# Designing a minibinder against a bacterial toxin

The target was a toxin from Bacteria candidate phyla.

Target sequence: MAFSIKFNEEKNQLLKATRRVSFEDVLEALKKKNLLADIAHPSQKHPRQQLYVVRIKDYAYAVPYITDTKKQEIFLKTIYPSRILTKIYLKGGNNEKNK

Starting binder sequence: QSMLDADIDALAKRDPAAARMARRILNMVRNEGYSWEEAARILGIPIMVDEGEEDSFYVFDFPLGGKDVQLSFQESKDSGETSLWAFIQ

This is the structural model for those sequences.
Amino acid sequence: MAFSIKFNEEKNQLLKATRRVSFEDVLEALKKKNLLADIAHPSQKHPRQQLYVVRIKDYAYAVPYITDTKKQEIFLKTIYPSRILTKIYLKGGNNEKNK
Amino acid sequence: QSMLDADIDALAKRDPAAARMARRILNMVRNEGYSWEEAARILGIPIMVDEGEEDSFYVFDFPLGGKDVQLSFQESKDSGETSLWAFIQ
Repeated sequence: MAFSIKFNEEKNQLLKATRRVSFEDVLEALKKKNLLADIAHPSQKHPRQQLYVVRIKDYAYAVPYITDTKKQEIFLKTIYPSRILTKIYLKGGNNEKNK
Repeated sequence: QSMLDADIDALAKRDPAAARMARRILNMVRNEGYSWEEAARILGIPIMVDEGEEDSFYVFDFPLGGKDVQLSFQESKDSGETSLWAFIQ
């Protein structure tokens, strides 16, 4: 059993049209060990807000999400590319050191 | 103290200059009547806007002191709260 992953389909279509990424790409990244980080919000006042960093097409994307433990659901809010996270997680020589 | 003020205070412990920029952006939007896009334009900083049904994200990406900084201001439409994600390299 895992948390069910939910997202807004209208947002998904907008992401496909404007950024050529989708929540399905995120799901695939999670299955294929392309989850680079799972970051809790730095403020303890946001205990359910987290952010996945995923690799899609050799670039890092931020995926803010919220967890609802009562419903056992994760809600993905959006997907945006991040030059800085790409530098940190993919170009810093740490992801496949002896590739 | 708002959640956003706490977020910026935490950033100041990591990088005081980045926190000063976050505070300046916030002051322009909350106290000087600018939109996020207007603040970005005035500061000469690229912005990516991601507006959604539940949350909007205003993402500023800029060099600062030989580092790259990304500030993402997340506004929740349900709670009205704004929070800050900050990445520095």

All structures here were computed, and every verdict on binding is a prediction drawn from a modelled interface rather than a measurement.

## The face of the binder's sheet

The first design put threonine in place of Asp7 in the binder's first helix and tyrosine in place of Gln70 in its third strand. Predicted binding was much weaker than for the parent, the best design so far and at this point the starting sequence. Gln70 had hydrogen-bonded to target Ser82 and rested against target Ile84. Tyrosine stayed on Ile84 but bonded to and packed against target Tyr80 instead of Ser82. Position 7 hardly touched the target in either form, so the bulky ring was the likelier cause.

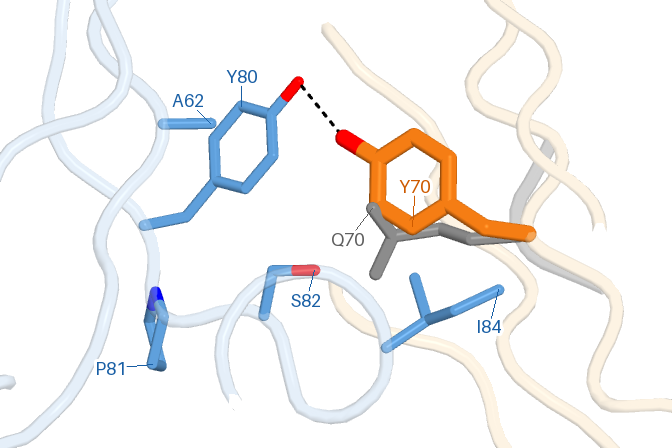
Tyrosine in place of binder Gln70 near target Tyr80, Ser82 and Ile84, with the old side chain gray, the new one orange and target residues blue. Throughout, dashed lines are the polar contacts of just the one model drawn; the description keeps to bonds found in a majority of the models.

Phenylalanine in place of both Leu84 and Trp85, in the binder's fourth strand, left computed binding about level. Position 84 kept its hydrogen bond to target His41, which was made through the backbone and needed no particular side chain. The smaller ring at 85 left target Ala40 and Pro42 but reached Ile39 and Gln49 while staying on His41, Gln50 and Leu51. Either aromatic residue seemed able to cover this patch.

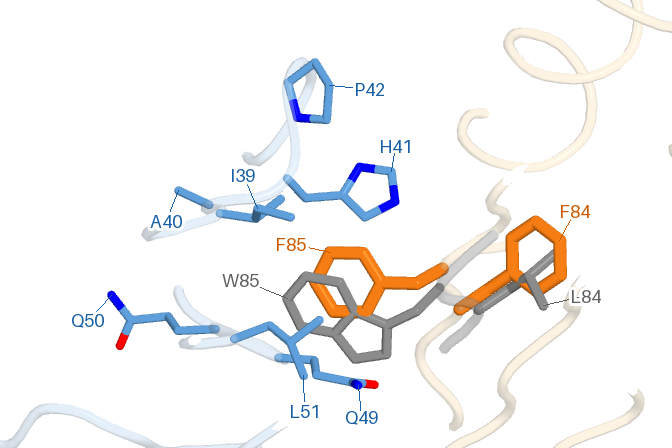
Phenylalanine in place of binder Leu84 and Trp85, with target Ile39 to Pro42 and Gln49 to Leu51.

Alanine in place of Val69, with glycine in place of Ser83, was predicted to be harmless. Position 69, in the third strand, only grazed target Ile84 either way. Glycine in the fourth strand gave up the serine's packing on target His46, apparently a minor contact.

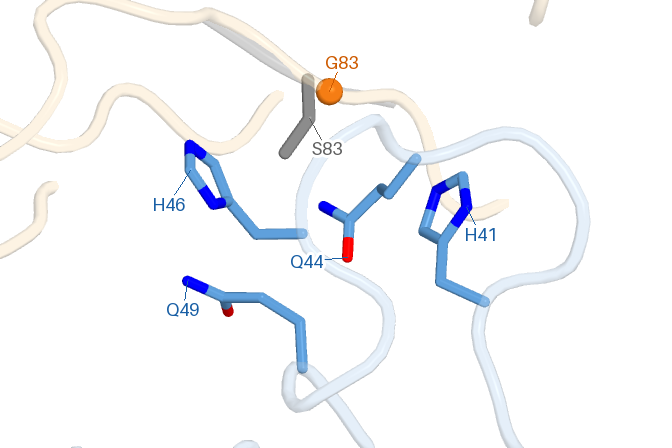
Glycine in place of binder Ser83, near target His41, His46 and Gln49.

Computed binding went down with phenylalanine in place of Gln70 and asparagine in place of Gln89. The ring lay against target Tyr80, Ser82 and Ile84 but had no polar group to bond with Ser82. At the end of the fourth strand, the shorter asparagine kept target Ile84 and Ile88 but no longer reached Lys87. Either loss could have mattered.

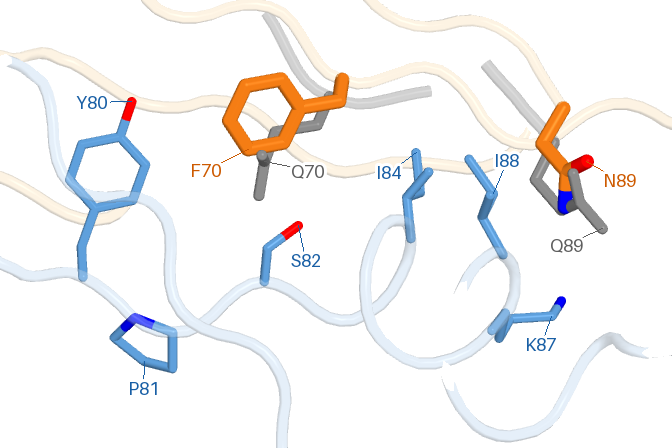
Phenylalanine in place of binder Gln70 and asparagine in place of Gln89, with target Tyr80, Ser82, Ile84, Lys87 and Ile88.

Serine in place of Asp7 and leucine in place of Glu53 made no real difference to predicted binding. Position 7 still only brushed target Ser43, and position 53, in the loop between the first two strands, stayed at the fringe of target Asn8. Neither had much contact to lose.

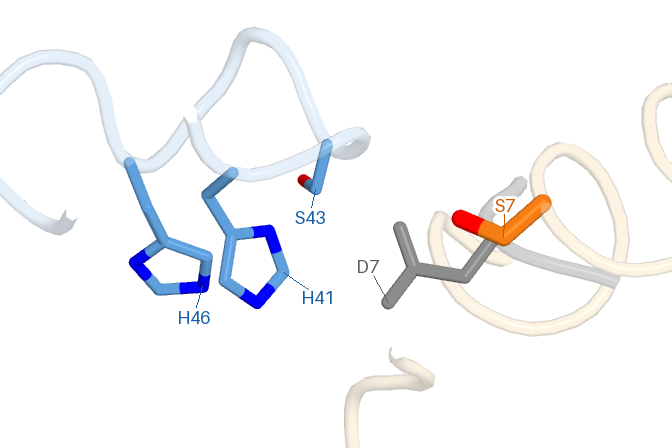
Serine in place of binder Asp7, near target His41, Ser43 and His46.

The next design combined tyrosine in place of Gln70 with tryptophan in place of Phe87, and was a far poorer predicted binder. Tyrosine again lost the hydrogen bond to target Ser82, although this time it found the backbone of target Pro81. In the fourth strand, tryptophan kept the phenylalanine's contacts with target Ile84 and Leu85 but lost Ile39. Two enlarged side chains beside target Ile84 may have fitted badly. None of the mutations so far was carried forward.

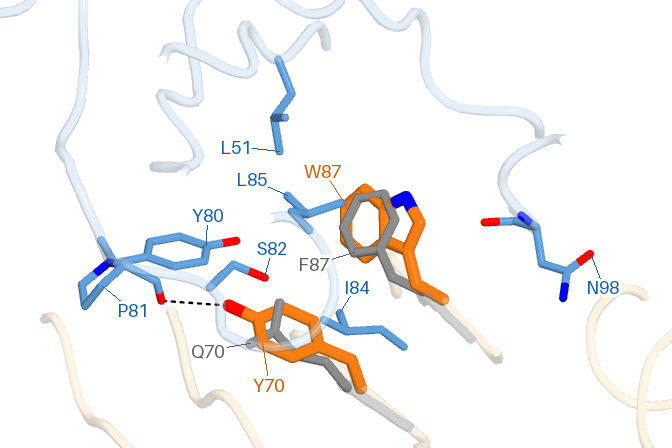
Tyrosine in place of binder Gln70 and tryptophan in place of Phe87, around target Tyr80, Ser82, Ile84 and Leu85.

With glutamate in place of Asp5 and threonine in place of Phe57, predicted binding was stronger, and this design became the parent. Position 5, in the first helix, made no lasting target contact in either form. In the second strand, Phe57 had covered target Pro64, Thr78 and Tyr80, whereas threonine touched only Thr78. Elsewhere, binder Asp7 gained packing on target His41 and a hydrogen bond to His46, and binder Met48 moved from target Tyr80 to Pro81. Removing the ring may have let the binder settle differently, though neither mutation was tested alone.

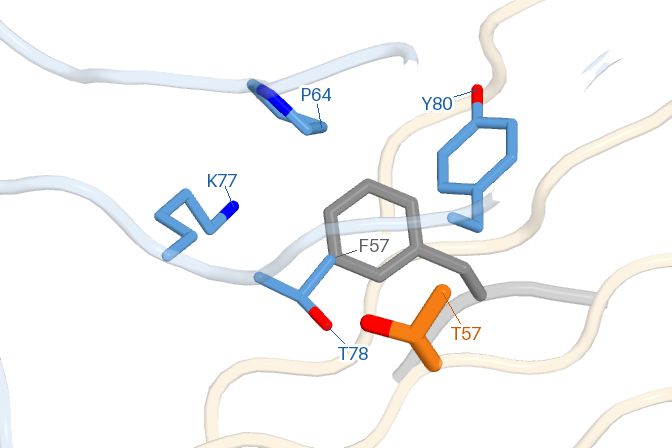
Threonine in place of binder Phe57, with target Pro64, Thr78 and Tyr80.

## The first helix, first strand and adjoining loop

Serine in place of Ala6 and glutamate in place of Asp50 were together predicted to be harmful. The serine, in the first helix, stayed on target Lys45 and added a hydrogen bond to Ser43. In the first strand, Asp50 had formed salt bridges with target Lys11 and Arg19 and a hydrogen bond with Thr78. Glutamate preserved these but lost a backbone hydrogen bond with Lys11. Its extra methylene may have displaced the strand, suggesting that length mattered as well as charge.

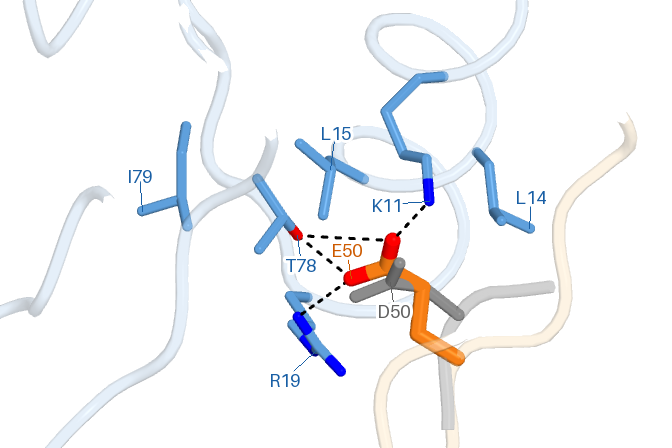
Glutamate in place of binder Asp50, with target Lys11, Arg19 and Thr78.

Glutamate in place of Arg14 and asparagine in place of Asp50 sent computed binding sharply down. Arg14, in the first helix, had only skimmed target Pro42, and glutamate made no steady contact. Asparagine still hydrogen-bonded to target Lys11, but being neutral it lost the salt bridges to Lys11 and Arg19, and the bond to target Thr78 went too. Removing the charge between these basic residues was the likelier cause, though the charge reversal at 14 may have contributed. Neither design that changed Asp50 was kept.

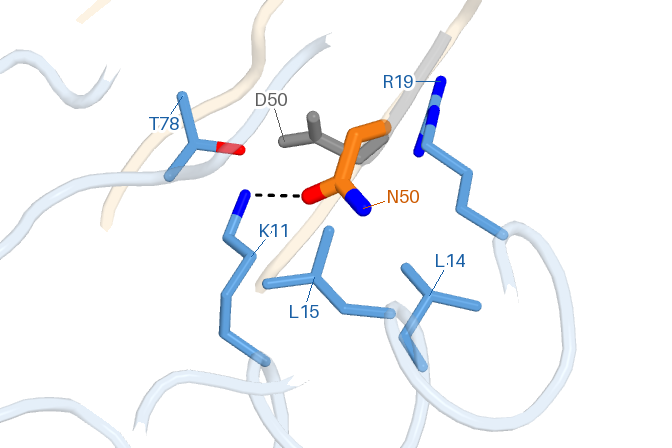
Asparagine in place of binder Asp50, with target Lys11, Leu14, Arg19 and Thr78.

Valine in place of Ala10, together with serine in place of Glu53, gave a better predicted binder and a new parent. Ala10 had scarcely reached target Ser43 from the first helix, while the larger valine packed against both Pro42 and Ser43. In this parent, binder Glu53 had sat close to the like charge of target Glu10, and serine replaced that pairing with a hydrogen bond. Added packing and relief of repulsion could each have helped.

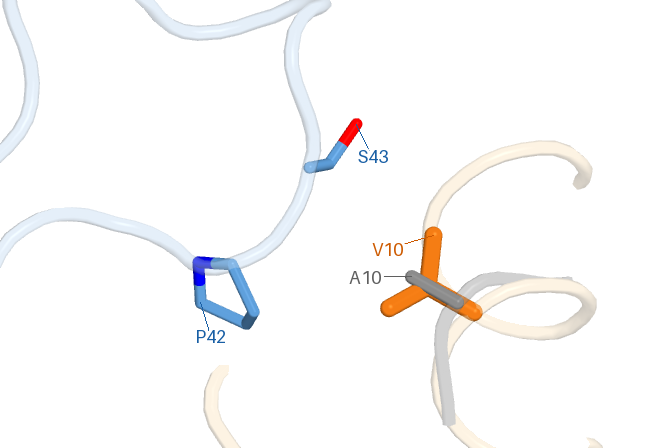
Valine in place of binder Ala10, beside target Pro42 and Ser43.

Computed binding went up with threonine in place of Gly52 and leucine in place of Gln74, and both were carried forward. Glycine had offered the target almost nothing, whereas threonine packed from the loop onto target Glu10 and Lys11. In the third strand, leucine gave up a hydrogen bond to target Lys77 but stayed on Pro64, a suitable partner for a nonpolar side chain. Binder Ser53 also gained a backbone bond with target Glu10, and binder Asp55 formed salt bridges with target Lys11 and Lys77. The loop appeared better seated, but the credit could not be divided between the mutations.

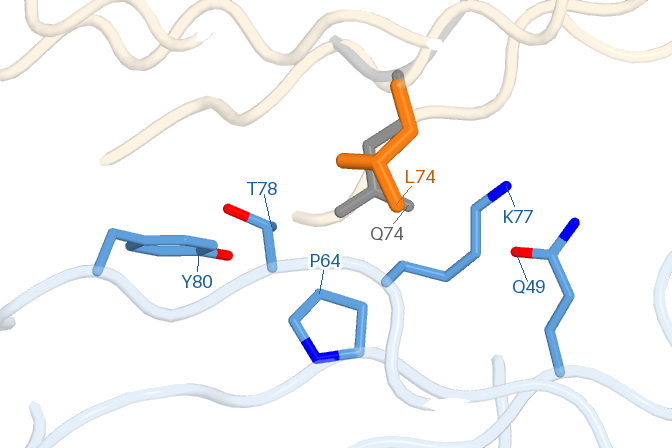
Leucine in place of binder Gln74, near target Pro64 and Lys77.

Glutamine in place of Glu51 and leucine in place of Asp55 left predicted binding essentially unchanged. Position 51, in the first strand, remained marginal near target Leu14. At the start of the second strand, leucine lost the salt bridges to target Lys11 and Lys77, but packed on Lys77 and made a backbone bond with Lys11. These contacts perhaps compensated, and the parent was retained.

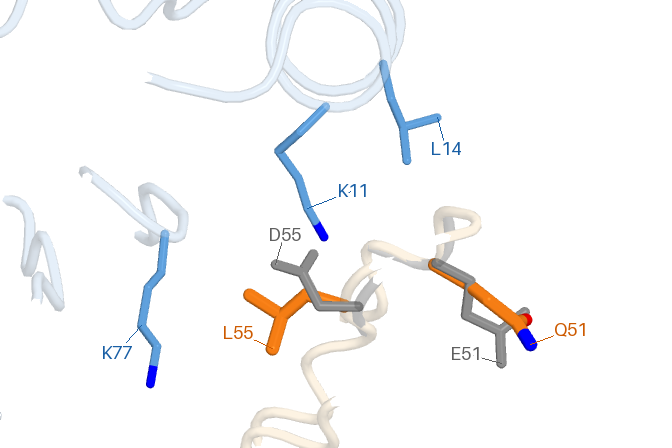
Glutamine in place of binder Glu51 and leucine in place of Asp55, with target Lys11, Leu14 and Lys77.

## The central strands and the rim

Predicted binding was weaker with alanine in place of Glu54 and histidine in place of Gln70. Alanine removed the loop's hydrogen bond to target Asn8. Histidine kept the packing on target Tyr80 and Ser82 and the bond to Ser82, but lost the bond that glutamine made in this parent to the backbone of target Pro81. A flexible amide probably met these neighboring polar groups more easily than a rigid ring did.

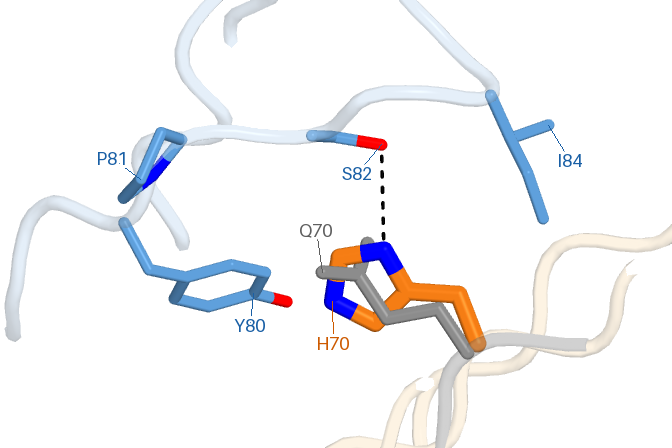
Histidine in place of binder Gln70, with target Tyr80, Pro81 and Ser82.

Lysine in place of Glu51 and threonine in place of Ser72 had little effect on computed binding. Despite the reversed charge, position 51 still only grazed target Leu14. In the third strand, threonine retained a hydroxyl group and, like serine, hydrogen-bonded to and packed against target Tyr80.

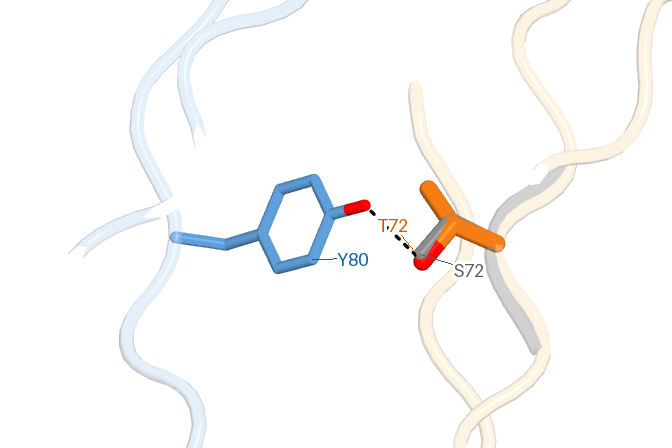
Threonine in place of binder Ser72, beside target Tyr80.

Glycine in place of Ser72 and threonine in place of Leu84 produced a much poorer predicted binder. It could not be placed on the target with confidence, so its contacts offered no explanation. In the parent, Ser72 had bonded to target Tyr80 and the Leu84 backbone to target His41. Glycine lacks a hydroxyl and tends to destabilize strands, while threonine is smaller and more polar than leucine, so either the interface or the fold might have suffered.

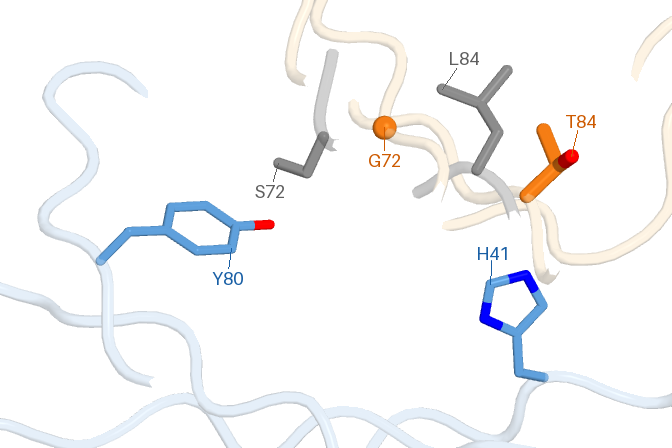
Glycine in place of binder Ser72 and threonine in place of Leu84, with target Tyr80 and His41.

Arginine in place of Met3 and alanine in place of Glu54 were predicted to be harmless. In the first helix, arginine kept the methionine's contact with target His46 and added Lys45. Alanine again lost the bond to target Asn8. Unless arginine masked a cost, that bond was dispensable, which pointed to His70 as the problem in the earlier Ala54 design.

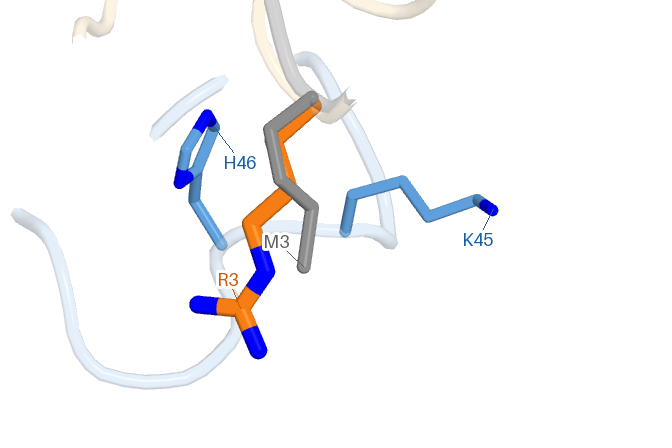
Arginine in place of binder Met3, near target Lys45 and His46.

With glutamine in place of Met48 and leucine in place of Phe87, computed binding held steady. Glutamine packed from the first strand onto target Pro81, as methionine had. Leucine lost target Leu51 but stayed against Ile84 and Leu85, so an aromatic ring did not seem essential there. The parent again stayed as it was.

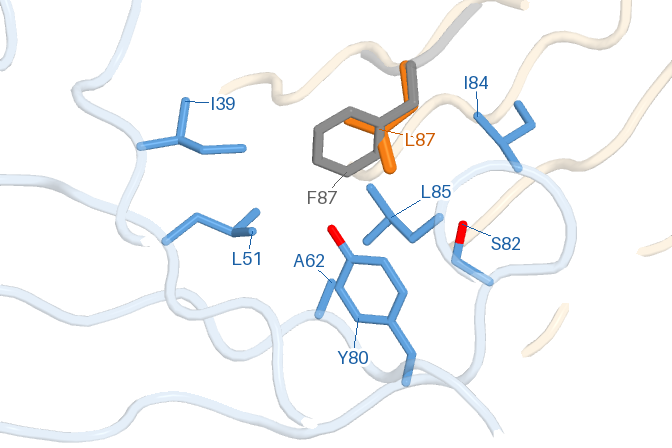
Leucine in place of binder Phe87, with target Leu51, Ile84 and Leu85.

## The whole interface

The best design overall carried Glu5, Val10, Thr52, Ser53, Thr57 and Leu74. Its predicted binding was far stronger than that of the starting design, and its interface was modelled with confidence.

Final binder sequence: QSMLEADIDVLAKRDPAAARMARRILNMVRNEGYSWEEAARILGIPIMVDETSEDSTYVFDFPLGGKDVQLSFLESKDSGETSLWAFIQ

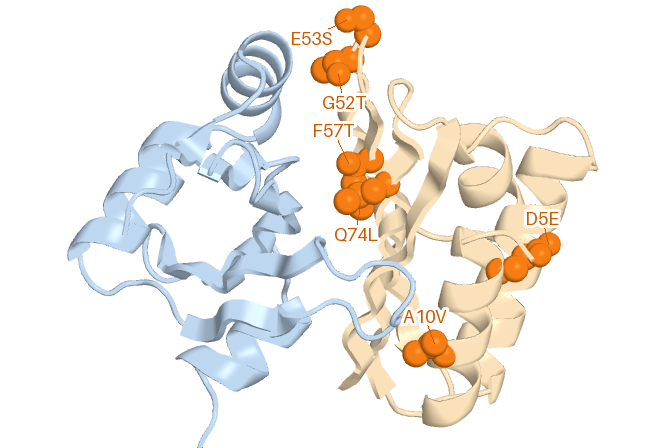
The final complex, with the target pale blue, the binder pale orange and side chains that differ from the start as orange spheres.

Although mutations always came in pairs, the predictions favored a consistent set of features. Binder position 50 was best as aspartate, short and negatively charged between target Lys11 and Arg19. Beside target Tyr80, Pro81 and Ser82, they favored glutamine at binder position 70 and a small hydroxyl side chain at 72. Binder position 85 suited an aromatic ring over target His41 and Leu51, and 87 suited phenylalanine or leucine against target Ile84 and Leu85.

Gains in predicted binding came with modest side chains: binder Val10 on target Pro42, Thr52 and Ser53 at target Glu10, Thr57 on target Thr78, and Leu74 on target Pro64. Binder position 51 accepted acidic, neutral and basic residues. The predictions argued against rings at binder position 70, a longer or neutral residue at 50, and glycine at 72 combined with threonine at 84. More tentatively, they disfavored a large ring at 57, tryptophan at 87 and an acidic side chain next to target Glu10.